Mutational analysis of a minibinder against Glutaredoxin 1

The target is Glutaredoxin 1 from Faunimonas pinastri.

Target sequence: MANFRVYGFETCPFCKRALNMLLLDGATIDYVKLPTLEERTAWMDERGFVDGDRTFPKVYLVDKEQEVLIGGSDALELYLHTQRAIDEQIAA

Starting binder sequence: NKEEEAEKLIKEIIKQLKKLEKHLKKKKVDSSAQIVIIKFINALARLMKVAKDDPEKQKKGEKLEMKGLKLMVKLKKLKLELEKKEQ

Predicted starting complex, target first:
């Protein structure tokens, strides 16, 4: 089962950044590629993303086939950092 | 404008912090608590980006981040404790 689902495309630099962070974290990744502008535009419209939120990647946490939106690569970085900080405090 | 957006995000972060406090009081460590945590993190990340040139808002965000971390640590400890009792 995937822990994270990433919607993006192969030439997207922030998508690559998000995937690299997840790989280094040891996460299970479901990478959903939207290779054309047409597919990306349709996907954004279907999900209701508007204005400044029409960016990639879109990173979701996956739990029992439900998706919870974390955000882009910046939000993912903060999420992963926060989880590590919590674990460090518990181990101390 | 950026100042209005930052204030809206601060209110959202505080709202999520209050929800985290409620989850802790009720000892609810399920998927609904995870959703609250993610919304808190998303709003905090947005605030830090929108207010990158506003030291007062940056300091406020850091303060809220520390409050959230303390609550999330307490929730994780509670979750682990309850999981041990179920074994």

All structures and binding outcomes described here are computational predictions, and none comes from an experiment.

1. The binder mutations I35->F, V73->T and K76->Y give a variant that is far less likely to bind, by the model. F35 meets target V68 as isoleucine did. T73 trades packing against target I86 and Q89 for a hydrogen bond to Q89, while Y76 stays against target I86 and I90 but loses the salt bridge to D87. Either loss could matter, and the starting design remains the parent sequence.

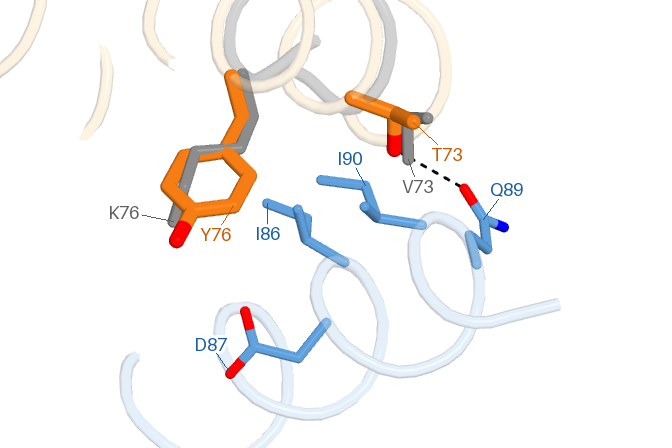
K76->Y and V73->T are shown with target I86, D87, Q89 and I90 (old side chains gray, new ones orange, target residues blue). Only one of the repeated predictions is pictured each time, with dashes for its possible hydrogen bonds; the text goes by what most predictions agree on, which may be fewer bonds.

2. With R46->K, V73->P and L80->F, predicted binding becomes far less likely. In the parent, R46 pairs with target D53, V73 lies against target I86 and Q89, and L80 meets target I90. The variant has no reliable placement, possibly because proline disrupts the binder's third helix.

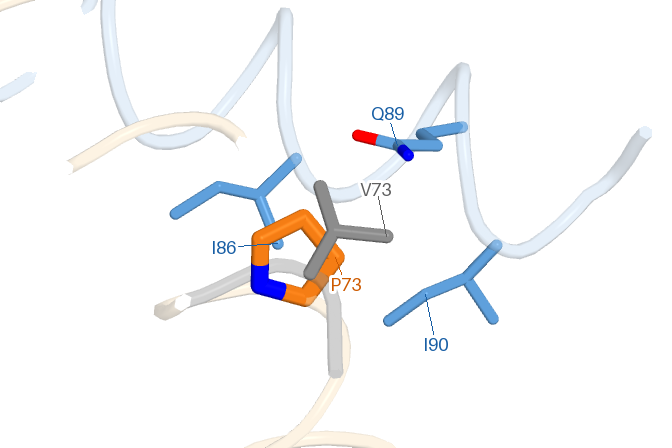
V73->P is shown beside target I86, Q89 and I90.

3. S31->A, I35->A and V36->A make the binder more likely to bind, by the model. A31, in a loop, gains contact with target Q66, A35 only grazes target V68, and position 36 stays out of the interface. Binder A45 now reaches target L78, although binder I38 loses target L61 and V68, and binder N42 loses its hydrogen bond to the target I70 backbone. Smaller side chains may let the second helix settle differently. This variant becomes the parent sequence.

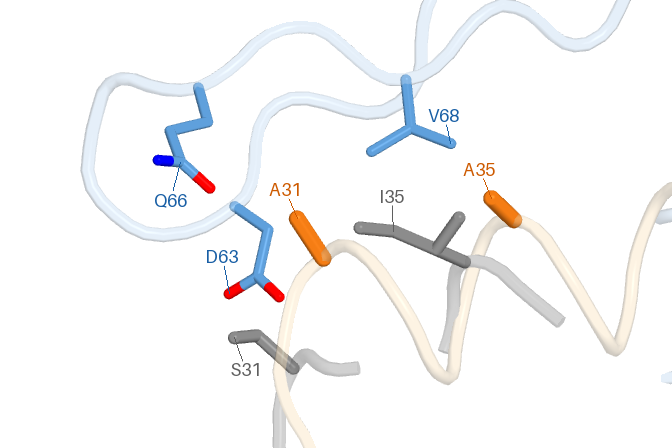
S31->A and I35->A are shown with target D63, Q66 and V68.

4. A43->S, R46->A and K79->E leave the modelled likelihood of binding about the same. Positions 43 and 46 make no lasting target contact in this parent, which may explain their tolerance, and E79 gives up only a glancing contact with target D63. Elsewhere, binder N42 regains its hydrogen bond while K76 loses its salt bridge. The parent is retained.

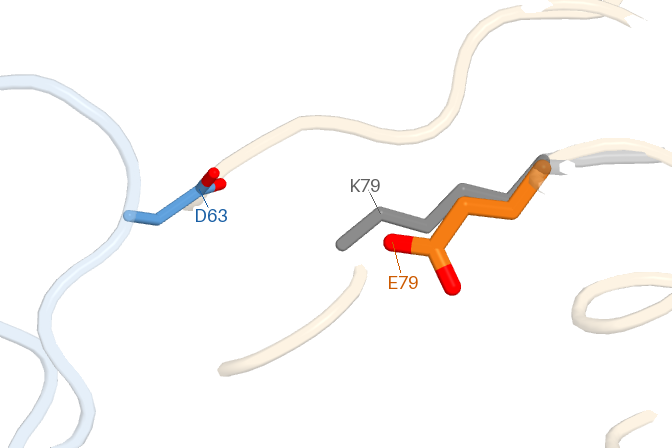
K79->E is shown near target D63.

5. The variant carrying A31->H, A35->L and A45->L is predicted to be far less likely to bind. H31 hydrogen-bonds to target Q66, L35 hardly reaches target V68, and L45 spreads across target D74, A75 and L78. The added contacts do not explain the decline, though larger side chains may fit poorly here.

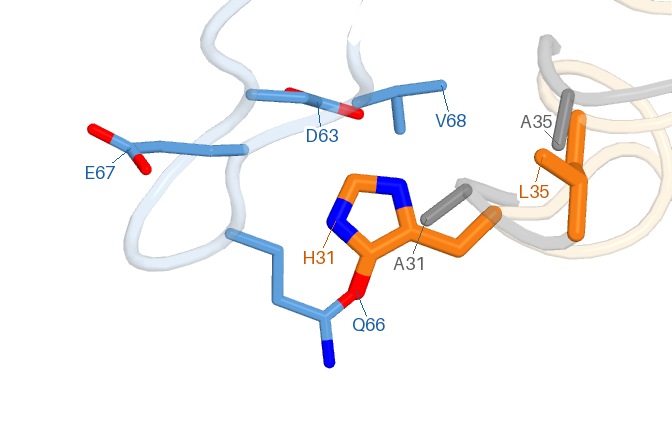
A31->H and A35->L are shown with target D63, Q66, E67 and V68.

6. I41->T, K77->S and K79->P sharply lower the predicted chance of binding, and the complex cannot be modelled reliably. In the parent, I41 rests on target L78, Y79 and T82, and K77 on target I90. Small polar replacements probably cover these surfaces poorly, and P79 may distort the third helix.

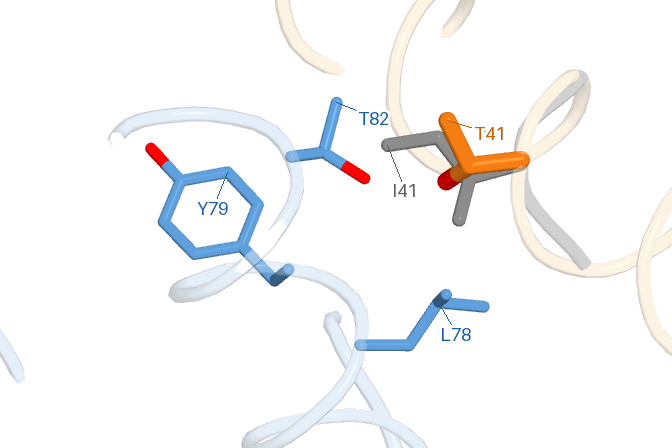
I41->T is shown against target L78, Y79 and T82.

7. After A35->I, K63->E and K85->A, the binder is less likely to bind, by the model. I35 recovers its packing on target V68, but binder A31, I38 and A45 lose target Q66, Y79 and L78, respectively. Binder positions 63 and 85 lie outside the interface, so the restored bulk at 35 is the likeliest cause.

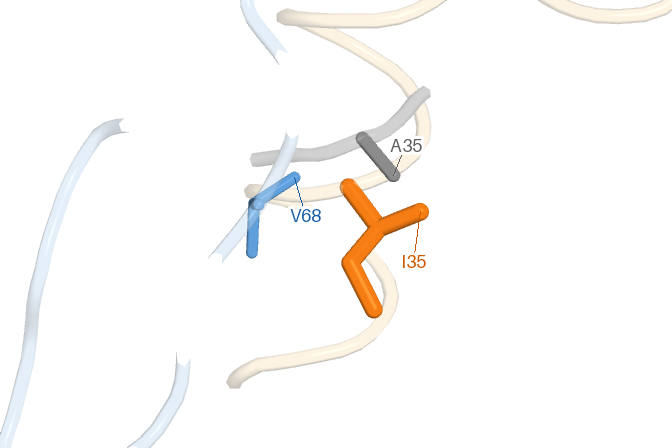
A35->I is shown next to target V68.

8. Combining I38->V, I41->H and A45->K makes binding far less likely in the model, with no dependable bound arrangement. The parent residues together cover target I70, L78, Y79 and T82, a largely nonpolar surface that probably suits neither histidine nor a charged lysine.

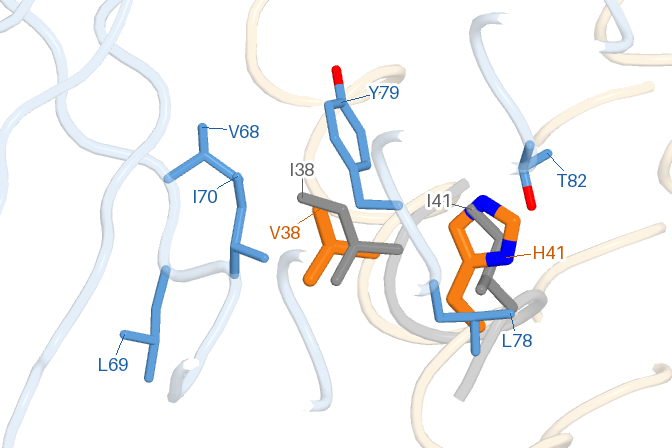
I38->V and I41->H are shown with target V68, L69, I70, L78, Y79 and T82.

9. For D30->E, V73->S and K76->R, the computed likelihood of binding falls steeply. R76 preserves the lysine's packing and its salt bridge to target D87, and adds a hydrogen bond to target Q83. E30 loses a faint contact with target D63. S73, like threonine earlier, hydrogen-bonds to target Q89 but leaves target I86, suggesting that position 73 needs nonpolar packing.

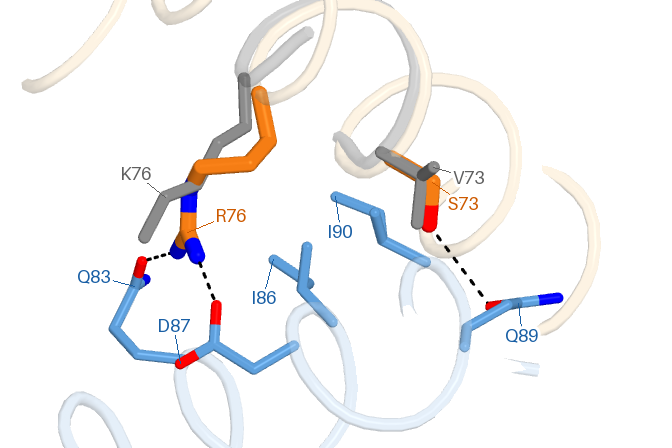
K76->R and V73->S are shown with target Q83, I86, D87, Q89 and I90.

10. I37->S, N42->W and K77->Y yield a variant that the model finds less likely to bind. W42 lies on target A75 and L78, and may displace binder A45, which loses L78. S37 no longer brushes target Q83, while Y77 keeps contact with target I90.

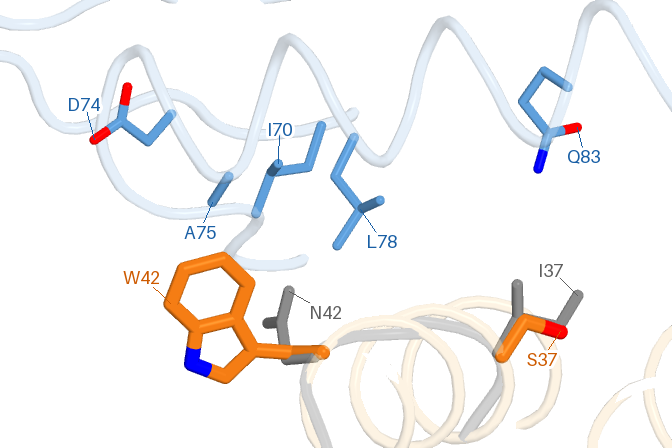
N42->W and I37->S are shown with target I70, D74, A75, L78 and Q83.

11. With A31->V, Q34->H and N42->L, the binder is far less likely to bind, by the model. In the parent, A31 meets target Q66, Q34 meets target L61 and V68, and N42 skims target I70, A75 and L78. The variant's placement is too uncertain to show which change matters.

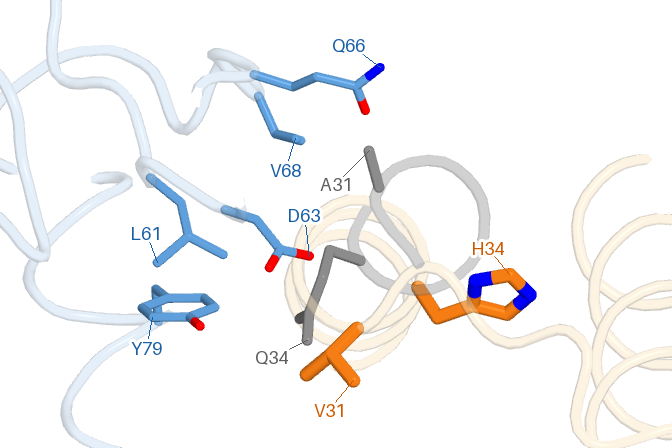
Q34->H and A31->V are overlaid on the parent's pose, near target L61, D63, Q66, V68 and Y79.

12. A31->E, I37->L and K76->L greatly reduce the predicted likelihood of binding, and no trustworthy complex emerges. Leucine at 76 cannot form the salt bridge to target D87, and glutamate at 31 brings bulk and charge to the spot beside target Q66. Either could contribute.

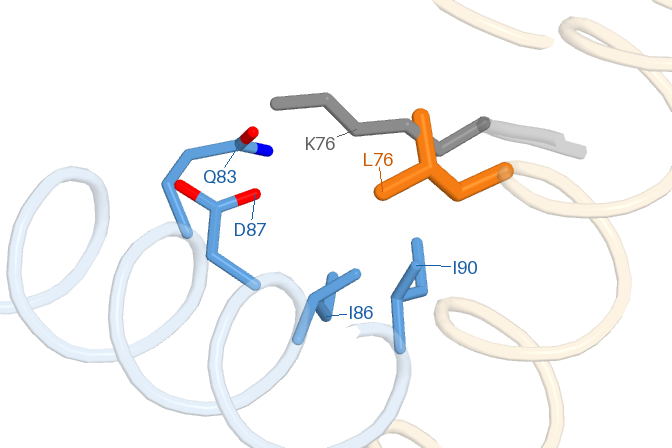
K76->L is shown with target Q83, I86, D87 and I90.

13. The I38->V, L69->Q and E86->I variant is far less likely to bind, according to the model. V38 keeps target I70 and gains V68 but loses Y79. Binder Q69 only skims target I86 and Q89, where leucine packed, and binder I86 cannot keep the salt bridge to target K64. Gains elsewhere along the second helix apparently do not offset these losses.

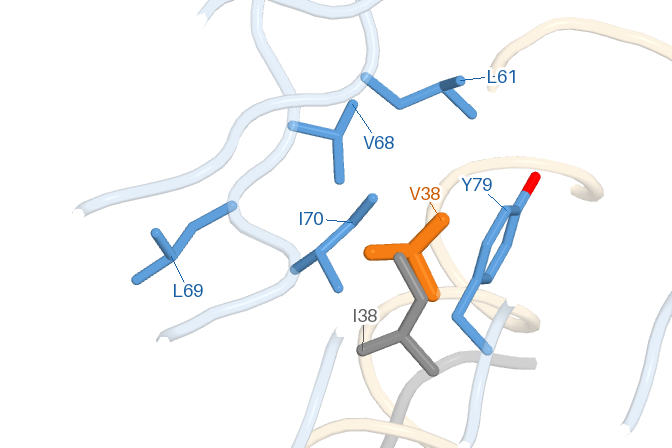
I38->V is shown among target L61, V68, L69, I70 and Y79.

14. I41->V, K76->S and E86->S make predicted binding far less likely, and the binder's position is unresolved. The serines remove the charges that paired with target D87 and K64, while valine shortens the side chain facing target L78, Y79 and T82. Their effects cannot be separated.

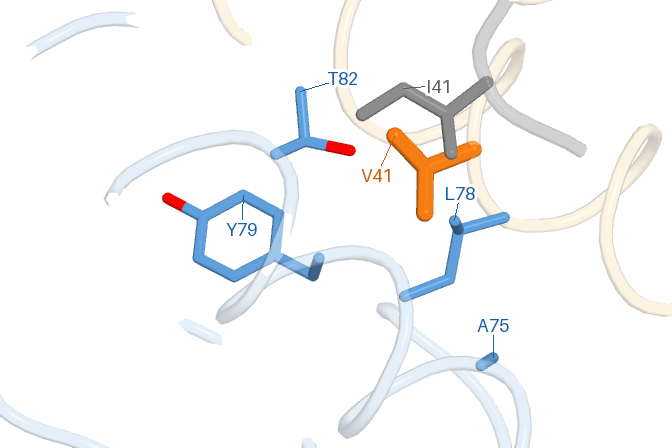
I41->V is shown with target A75, L78, Y79 and T82.

15. On introducing D30->N, Q34->N and K76->Y, the modelled chance of binding drops sharply, with no well-defined complex. Tyrosine again removes the charge opposite target D87, and the shorter N34 may fail to reach target L61 and V68.

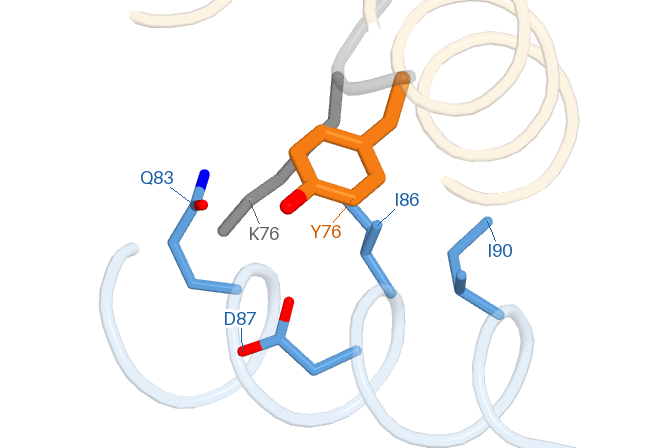
K76->Y is shown beside target Q83, I86, D87 and I90.

16. Q34->H, I37->V and A45->G give a variant that is more likely to bind, by the model. H34 keeps target L61 and V68 and adds packing and a hydrogen bond with target D63, a natural acceptor for a histidine NH. V37 still grazes target Q83, and G45 has little contact with target L78. Binder I38 gains target V68 and L69, and binder N42 recovers its hydrogen bond to the target I70 backbone, perhaps because smaller neighbours let the helix reseat. H34 also appears in variant 11, so any benefit from it may depend on context. This variant becomes the parent sequence.

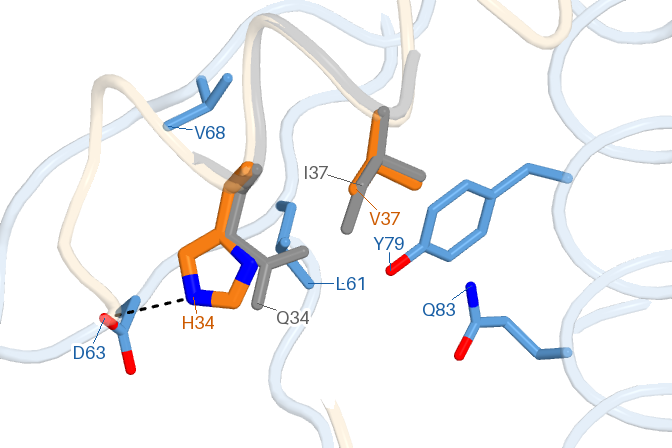
Q34->H and I37->V are shown with target L61, D63, V68, Y79 and Q83.

17. With N1->S, F40->A and G61->A, the model finds binding about as likely as before. None of these positions holds a target contact before or after, and binder M72 loses target T82 without evident cost. The mutations are not carried forward.

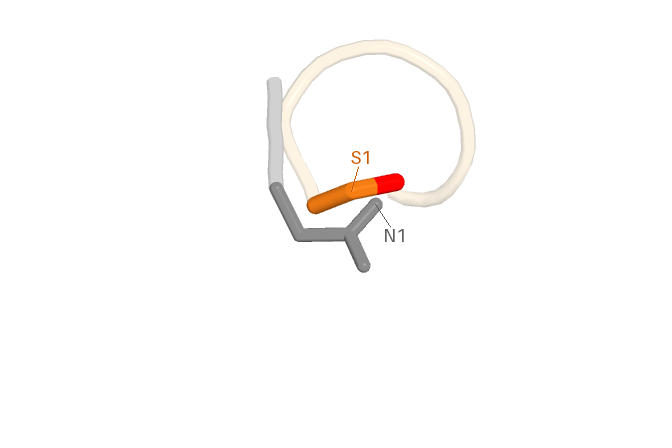
N1->S is shown, with no target residue near enough to draw.

18. K15->M, A51->G and L80->R leave the predicted likelihood of binding essentially unchanged. Positions 15 and 51 remain outside the interface. R80 forms a salt bridge to target D87 and rests on target I90, which may add little because binder K76 already engages both. The parent is retained.

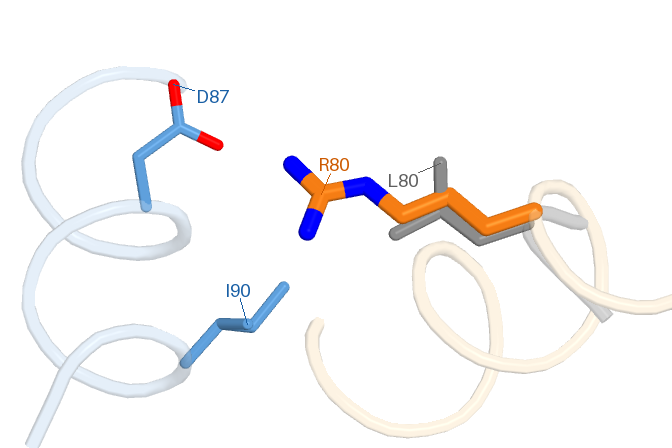
L80->R is shown with target D87 and I90.

The best design is variant 16, which the model finds more likely to bind than the starting design. It carries S31->A, Q34->H, I35->A, V36->A, I37->V and A45->G, and its interface is predicted with confidence.

Final binder sequence: NKEEEAEKLIKEIIKQLKKLEKHLKKKKVDASAHAAVIKFINALGRLMKVAKDDPEKQKKGEKLEMKGLKLMVKLKKLKLELEKKEQ

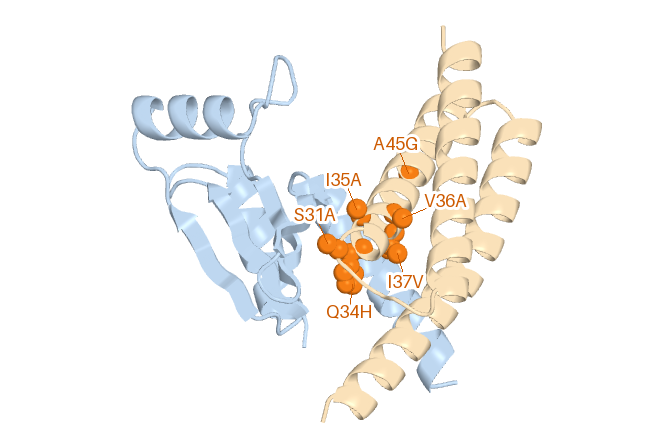
The whole final complex is shown with the target pale blue, the binder pale orange and side chains that differ from the start as orange spheres.

Because the mutations come in groups, preferences at single positions are inferences. The predictions favor a nonpolar core spanning two binder helices. On the second helix, I38 and I41 cover the target strand at V68 to I70 and the target helix at L78, Y79 and T82. On the third, L69, M72 and V73 gather around target I86. Matched polar groups surround this core: binder H34 and K79 with target D63, binder N42 with the target I70 backbone, binder K76 with target D87, and binder E86 with target K64.

Small side chains are favored at binder positions 31, 35 and 45, even where larger ones add contacts. The predictions argue against shortening I38 or I41, placing polar residues at 41, 69 or 73, removing the positive charge at 76 or the negative charge at 86, and putting proline in the third helix.